The target was the CdiI immunity protein domain-containing protein from Streptomyces.

Target sequence: MSERTCAEIQRTERDHGDSWAGLGDGLWDGSVEAALRHYRAFLRQPGRYLDLCFAFSPHPESSLVDVANARDILQEALHALPQPSRAELGRVVARLDAELRHRTLPDPHAYRHLRWHGEWWHRRLYDGEFRW

Starting binder sequence: HYSMPMLRMLLWDIAEGNPEAVEIALIVVLGLRPFVSARNRLGMVKRHYRMFKRKGLLSEEAKKRLEELIERVKELAKEEAEEEEEEAGQ

Modelled complex:
């Protein structure tokens, strides 16, 4: 991403950052960069289908990273950024989204739950979930 | 063993009206402490609450439970920040 877009992201994080008392947009210093890093790391896992709890960290607890949470953060950034930076981030995210869609299945049970009304990335079926 | 996906699914359970899910979510928030920042945990809860409200998905009872969870997680995050300052001051 360009230096301008990186600077606009940092400004957006500051403008939408919150004190502990606030209900801001859920962004904070470095949150968008971390979200991109986590999304990319999650997609680097091997295999045709993605395992939701996959880890790239040497720590056994790295399964604590949640791709859907990372994508939610990116969505908040996309909503907050002005053009042309929104489009630039959007193209980066779109490439990652294409891989996530390709390496998951639609969740066949989502229609019975409130998450049916959520974003598409909340409605995916991951490896291990369809091996039962 | 606690995870962020587990916390996320509990937030959906609270929205769907499961009264027990609030206390379980607090247990998960506490169990994630060594590995996931307070800001990330609080951020997840706040983003889901905002999204649920925007989409009109919450009964009045579910709304109150999520607001309770947010306030409890804010308190935990403040306590964690204060503990970190005390340790850093040593």
């Amino acid at each position: 991403m360009s230096e301008r877009t990186c600077a606009e992201i940092q400004r957006t994080e500051r403008d939408h950052g919150d004190s502990w008392a606030g209900l801001g947009d859920g962004l904070w210093d470095g949150s968008v960069e971390a979200a991109l890093r986590h999304y990319r790391a999650f997609l680097r896992q091997p295999g045709r289908y993605l395992d939701l709890c996959f880890a790239f960290s040497p720590h056994p607890e790295s399964s604590l990273v949640d791709v859907a949470n990372a994508r939610d953060i990116l969505q908040e950034a996309l909503h907050a950024l002005p053009q042309p930076s929104r489009a630039e981030l959007g193209r980066v995210v779109a490439r990652l989204d294409a891989e996530l869609r390709h390496r998951t299945l639609p969740d066949p049970h989502a229609y019975r739950h409130l998450r049916w009304h959520g974003e598409w990335w909340h409605r995916r079926l991951y490896d291990g979930e369809f091996r039962w | 063993h606690y995870s962020m996906p587990m916390l996320r699914m509990l937030l959906w359970d609270i929205a769907e009206g499961n009264p027990e899910a609030v206390e379980i979510a607090l247990i998960v928030v506490l169990g994630l402490r060594p590995f996931v920042s307070a800001r990330n945990r609080l951020g997840m809860v706040k983003r889901h609450y905002r999204m649920f409200k925007r989409k009109g998905l919450l009964s009045e009872e579910a709304k109150k439970r999520l607001e309770e969870l947010i306030e409890r997680v804010k308190e935990l995050a403040k306590e964690e920040a204060e503990e970190e300052e005390e340790e850093a001051g040593q």

All structures and outcomes described here were computed, and none was confirmed by experiment.

## Variant 1: R47→M

R47, in the binder's third helix, hydrogen-bonded to the target's N69 and G26 backbone and lay against D72, I73 and E76. With methionine in its place, computed binding went down, and the starting sequence remained the working design. The complex could not be modelled with confidence. Methionine is long and flexible but lacks arginine's charge and hydrogen-bond donors, which this polar, acidic site probably needed.

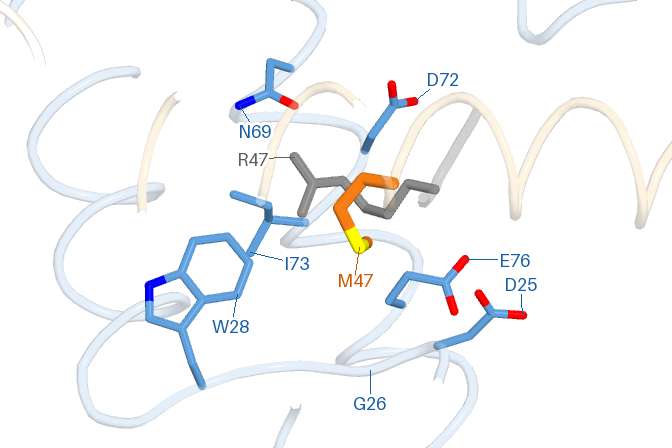
R47→M is shown near target G26, N69, D72, I73 and E76, with the old side chain in gray, the new one in orange and the target's residues in blue. Dashes in these pictures mark polar contacts in a single prediction; only those that persist from model to model count as bonds in the text.

## Variant 2: R8→H + K74→Y

In the binder's first helix, R8 formed a salt bridge with target D66 and touched A68 and H122. K74, in the fourth helix, only grazed target W20 through L23. The variant ranked lower and gave no reliable binding geometry. A shorter, mostly neutral histidine may have fitted poorly beside D66, but the tyrosine could equally have been responsible.

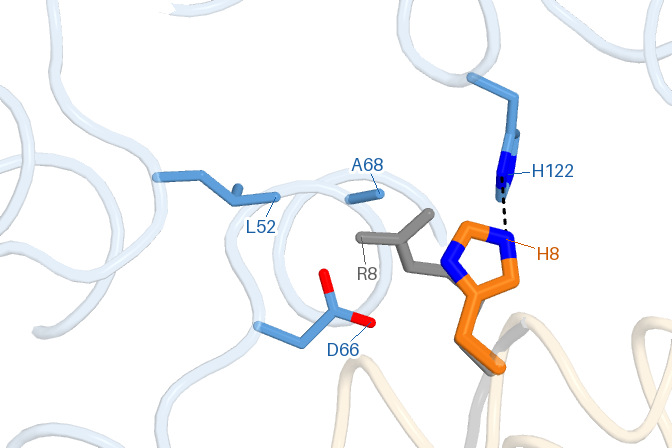
R8→H is shown with target L52, D66, A68 and H122.

## Variant 3: H48→L

H48, in the binder's third helix, made only marginal contact with target D72 and H122. Leucine here was predicted to be very harmful, leaving the binder's placement uncertain. Such slight contacts did not explain so large a loss, although a nonpolar side chain may have been ill suited to these polar neighbors.

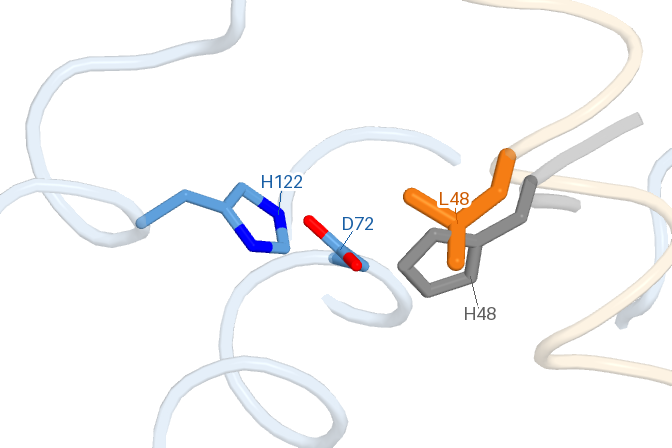
H48→L is shown with target D72 and H122.

## Variant 4: L32→E + R47→K

L32, in the binder's second helix, rested against target L64, while R47 hydrogen-bonded to target G26 and N69. Computed binding fell sharply, and no dependable complex emerged. Glutamate put a charge at a hydrophobic contact, and lysine kept arginine's charge without its broad hydrogen-bonding group. Either could have caused the drop.

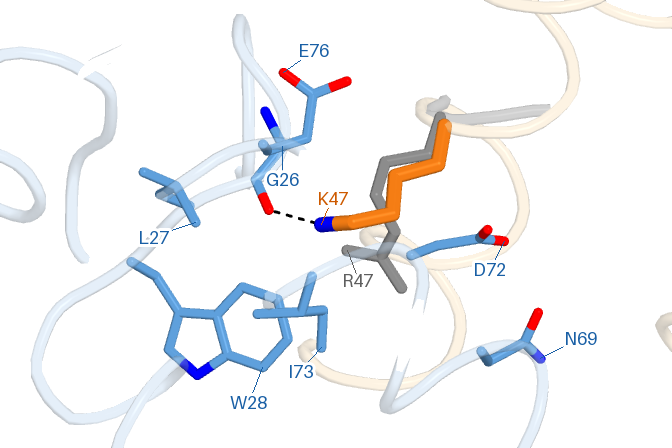
R47→K is shown with target G26, W28, N69, D72, I73 and E76.

## Variant 5: W12→Q + F35→H

W12, in the binder's first helix, lay against target L114 and R115, and the binder's loop residue F35 touched target E61 and L64. The pair of changes was computed to be strongly unfavorable, with no well-defined docking. Both replaced a large hydrophobic group with a smaller, more polar one, probably weakening the cover over the two target leucines.

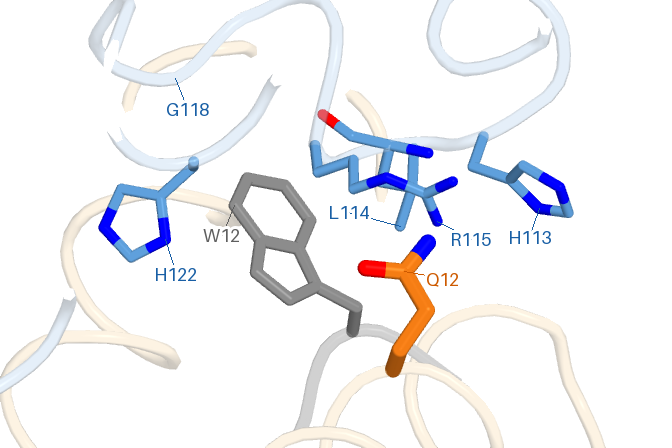
W12→Q is shown with target H113, L114, R115, G118 and H122.

## Variant 6: V36→A + R47→K

The binder's loop residue V36 contacted target L64, and R47 reached target G26, N69 and the acidic surface nearby. This variant ranked far lower, and its binding mode was unresolved. Alanine offered less surface to L64. However, lysine at 47 was shared with variant 4, making the loss of arginine a plausible common cause.

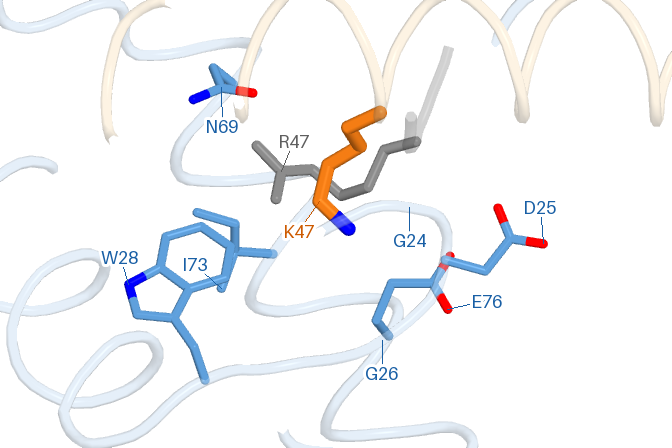
R47→K is shown with target D25, G26, W28, N69, I73 and E76.

## Variant 7: W12→Y

The indole ring of binder W12 sat against target L114 and R115. With tyrosine there, computed binding went up, and the variant became the working design. Y12 kept both contacts and added a hydrogen bond to target H122, which binder H48 now touched as well. Binder R8 lost its close packing with target D66, and binder E16 its contact with target H113. The gain likely came from retaining an aromatic face while placing a hydroxyl within reach of the histidine.

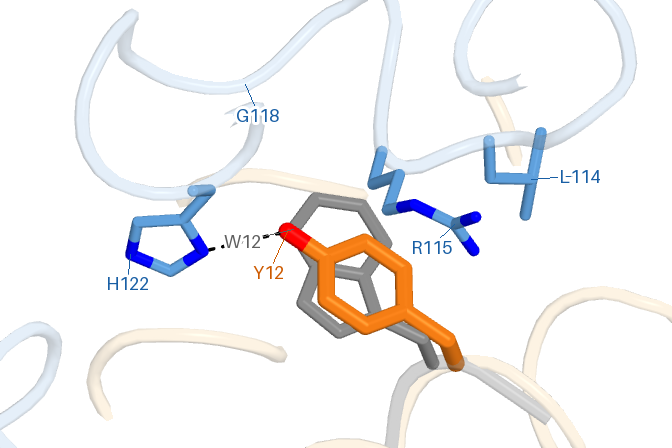
W12→Y is shown with target L114, R115, G118 and H122.

## Variant 8: Y12→F + Y49→W

Binder Y12 touched target L114 and R115 and hydrogen-bonded to H122, while Y49, in the third helix, rested on target L23. Together the changes were predicted to be highly harmful, and no trustworthy complex was obtained. Phenylalanine could not make the hydrogen bond, and the larger tryptophan may have crowded L23. Their effects could not be separated.

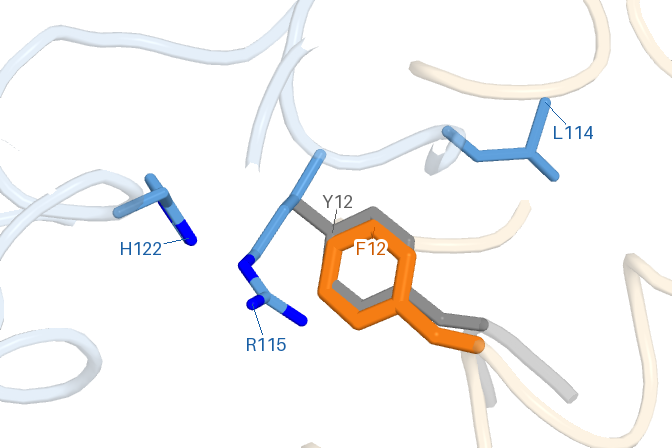
Y12→F is shown with target L114, R115 and H122.

## Variant 9: P5→K + F35→Y

P5, near the start of the binder's first helix, touched target L52 and D66, and binder F35 lay against target L64. The variant ranked much higher, and both changes entered the working design. K5 formed a salt bridge with target E129, while Y35 preserved the L64 contact. The first helix also settled differently: R8, M9 and Y12 gained contacts with target H122, R115 and G118, respectively, as a few others were lost. The new charge pair was a plausible contributor, though neither change was tested alone.

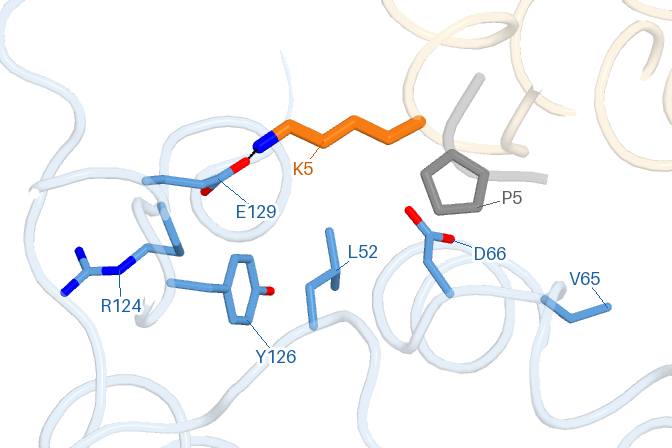
P5→K is shown with target L52, D66, R124 and E129.

## Variant 10: K55→M

K55, toward the end of the binder's third helix, touched target G118. Methionine was computed to be unfavorable and was not kept. M55 contacted target L114 and H117 instead, while binder Y12 lost packing against target G118 and H122. The new hydrophobic contacts may have come at the expense of Y12, and the change also removed a positive charge near target E119.

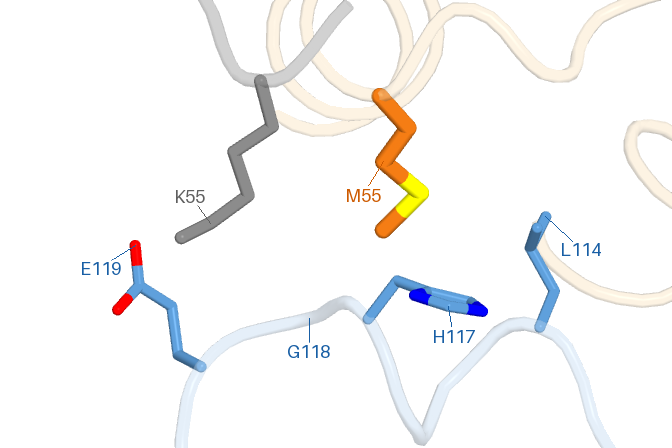
K55→M is shown with target L114, H117, G118 and E119.

## Variant 11: K53→E + S59→N

Neither K53, in the binder's third helix, nor S59, in the following loop, was in consistent contact with the target. Computed binding rose, and both changes were carried forward. The new residues also stayed clear of the target, although binder K55 gained a contact with target E119. Direct contacts did not account for the improvement, which may have reflected a subtle effect on the binder's own structure.

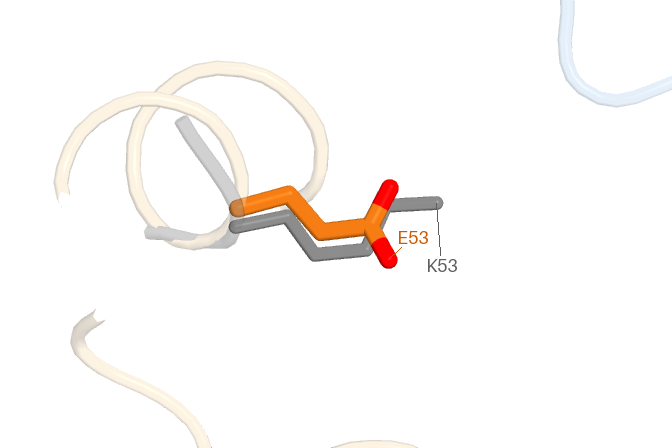
K53→E is shown with no target residue close enough to be drawn.

## Variant 12: R8→V + R47→S

Binder R8 paired with target D66 and touched H122, while R47 hydrogen-bonded to target G26 and N69. The variant ranked far below the working design and could not be docked reliably. Two long, positive side chains had given way to short, neutral ones beside acidic target residues. The earlier changes at 47 suggested that serine there could explain much of the loss.

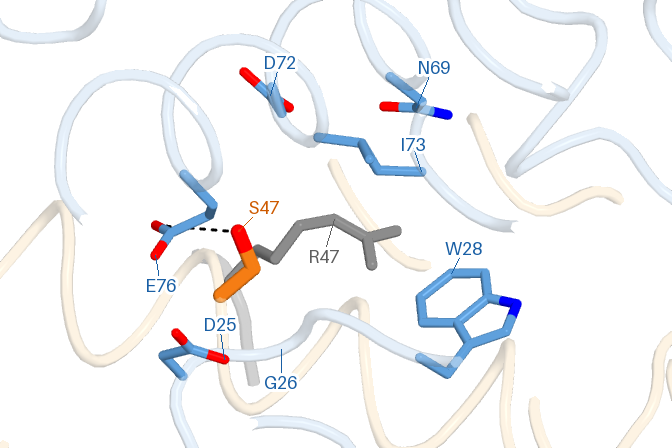
R47→S is shown with target G26, N69, D72, I73 and E76.

## Variant 13: R8→I + R50→Y

Binder R8 formed a salt bridge with target D66, and R50, in the third helix, did so with target D25 and E76. Computed binding went down steeply. I8 still touched H122 and Y50 still touched D25, but the salt bridges were gone, as was the backbone hydrogen bond between binder M4 and target L64. Nonpolar contact apparently could not replace charge pairing at one or both positions.

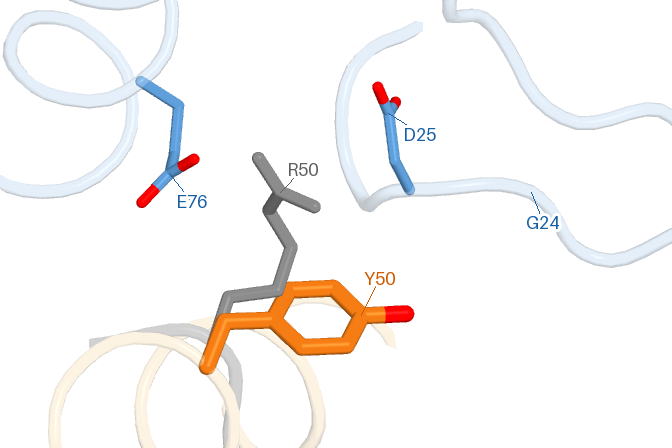
R50→Y is shown with target G24, D25 and E76.

## Variant 14: R54→N

R54, in the binder's third helix, formed a salt bridge with target E76 and both hydrogen-bonded to and lay against H79. This single change was predicted to be very harmful. N54 made no lasting contact with the target, and binder M4 lost its backbone hydrogen bond to target L64. Asparagine was probably too short to span the gap, and it had no charge to offer E76.

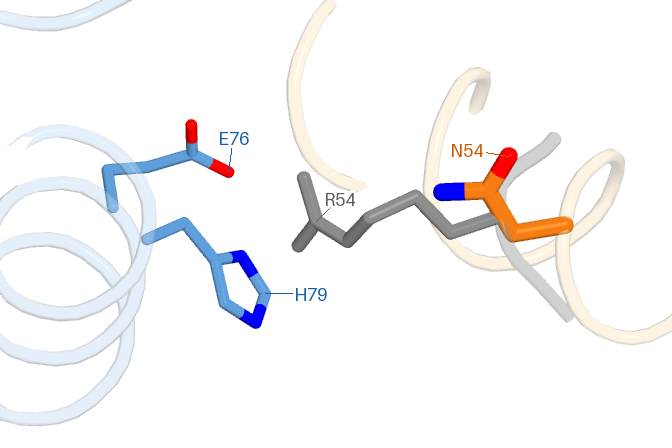
R54→N is shown with target E76 and H79.

## Variant 15: V36→F + M44→L

Binder V36 sat against target L64 and V65, whereas M44, in the third helix, only brushed target N69. The variant ranked lower. F36 kept the L64 contact but not the one with V65, and L44 remained peripheral. Hydrogen bonds from binder M4 to target L64 and from binder N40 to target E61 disappeared. The ring may have been too bulky for this spot, though an effect of the leucine could not be excluded.

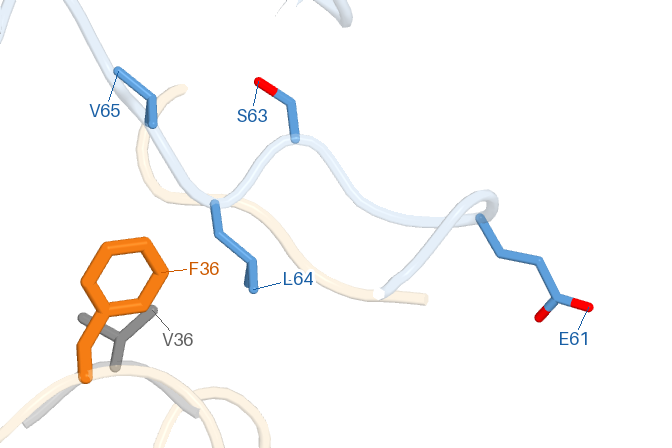
V36→F is shown with target E61, S63, L64 and V65.

## Variant 16: R8→Q + K46→V

Binder R8 paired with target D66 and touched H122. K46, in the third helix, formed a salt bridge with target D18, hydrogen-bonded to the G22 backbone and contacted L23. The changes were predicted to be harmless but of no benefit, so the working design stood. Q8 hydrogen-bonded to H122 and V46 touched target D25, while binder R50 lost its salt bridge to D25. The charge pairs at 8 and 46 thus appeared dispensable in this combination, perhaps because the new contacts compensated.

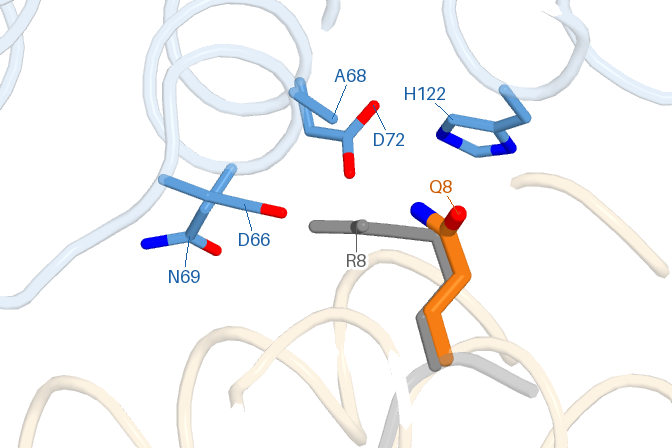
R8→Q is shown with target D66, A68, N69, D72 and H122.

## Variant 17: K5→Y + R8→K

Binder K5 and R8 formed salt bridges with target E129 and D66, respectively, and R8 also touched H122. The combination was computed to be highly unfavorable. Y5 contacted target L52 and D66 and hydrogen-bonded to E129, while K8 kept the D66 salt bridge and hydrogen-bonded to H122. However, binder Y12 lost its own hydrogen bond to H122, and binder M9 left target R115. Those losses, along with the missing charge at 5, may have outweighed the added contacts.

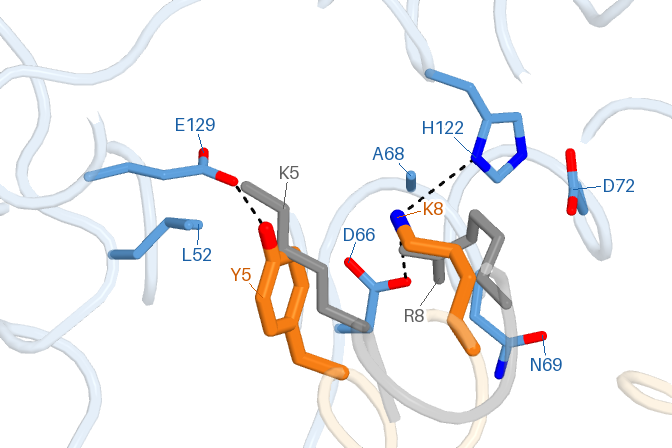
K5→Y + R8→K is shown with target L52, D66, H122 and E129.

## Variant 18: R39→Y + R54→N

In the binder's third helix, R39 lay against target W28, and R54 engaged target E76 and H79. Computed binding dropped substantially, and neither change was retained. Y39 spread across target W20, L23 and W28, but N54 again fell out of contact. Because R54→N had caused a large drop by itself, it was the likely cause here, and the value of Y39 remained unknown.

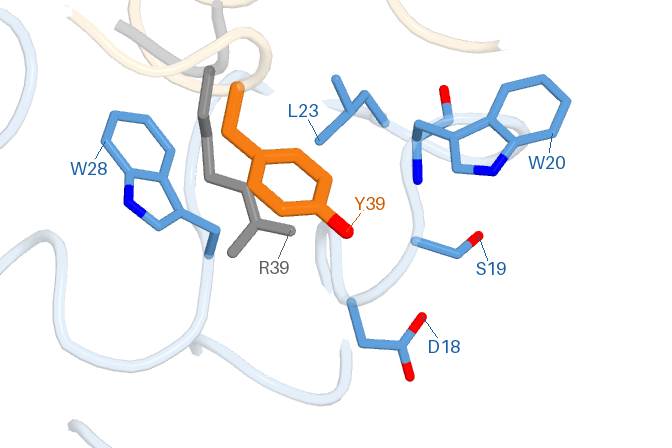
R39→Y is shown with target D18, W20, L23 and W28.

## Final design and target preferences

The best design was variant 11, which carried P5→K + W12→Y + F35→Y + K53→E + S59→N. It ranked far higher than the starting binder, and its interface was predicted with confidence.

Final binder sequence: HYSMKMLRMLLYDIAEGNPEAVEIALIVVLGLRPYVSARNRLGMVKRHYRMFERKGLLNEEAKKRLEELIERVKELAKEEAEEEEEEAGQ

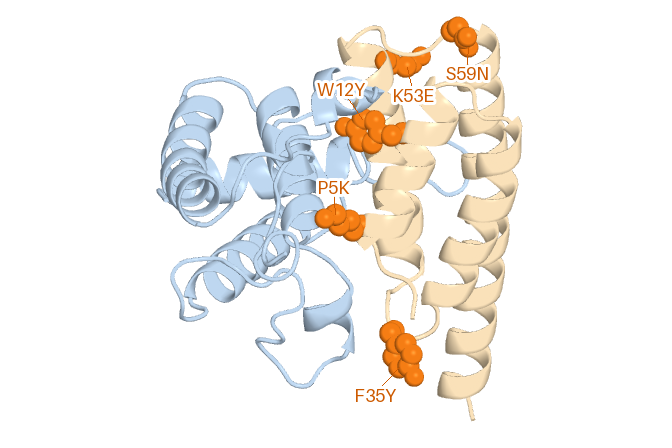
The final complex is shown with the target in pale blue, the binder in pale orange and the side chains that differ from the start as orange spheres.

The predictions favored long, positive side chains along the binder's third helix, facing the target's acidic surface. The clearest cases were R47, reaching target G26 and N69, and R54, reaching E76 and H79, since replacing either one alone lowered computed binding. R50, paired with target D25 and E76, was supported only by a double change. Single changes also favored keeping the polar H48 near target H122 and the charged K55 near target E119.

On the binder's first helix, the predictions favored tyrosine at 12, with its ring against target L114 and R115 and its hydroxyl toward H122. Lysine at 5, opposite target E129, was favored together with tyrosine at 35, which covered target L64 beside the compact V36. Positions 8 and 46 tolerated glutamine and valine as a pair, although every other variant that altered R8 ranked lower.

The changes to avoid, according to the predictions, were shortening or neutralizing the arginines at 47 and 54 and putting nonpolar residues at 48 or 55. Paired changes also argued, less firmly, against lysine at 47, polar replacements facing target L64 and a bulky ring at 36. Extra contacts were not enough to raise computed binding when they came with the loss of existing salt bridges or of Y12's hold on target H122.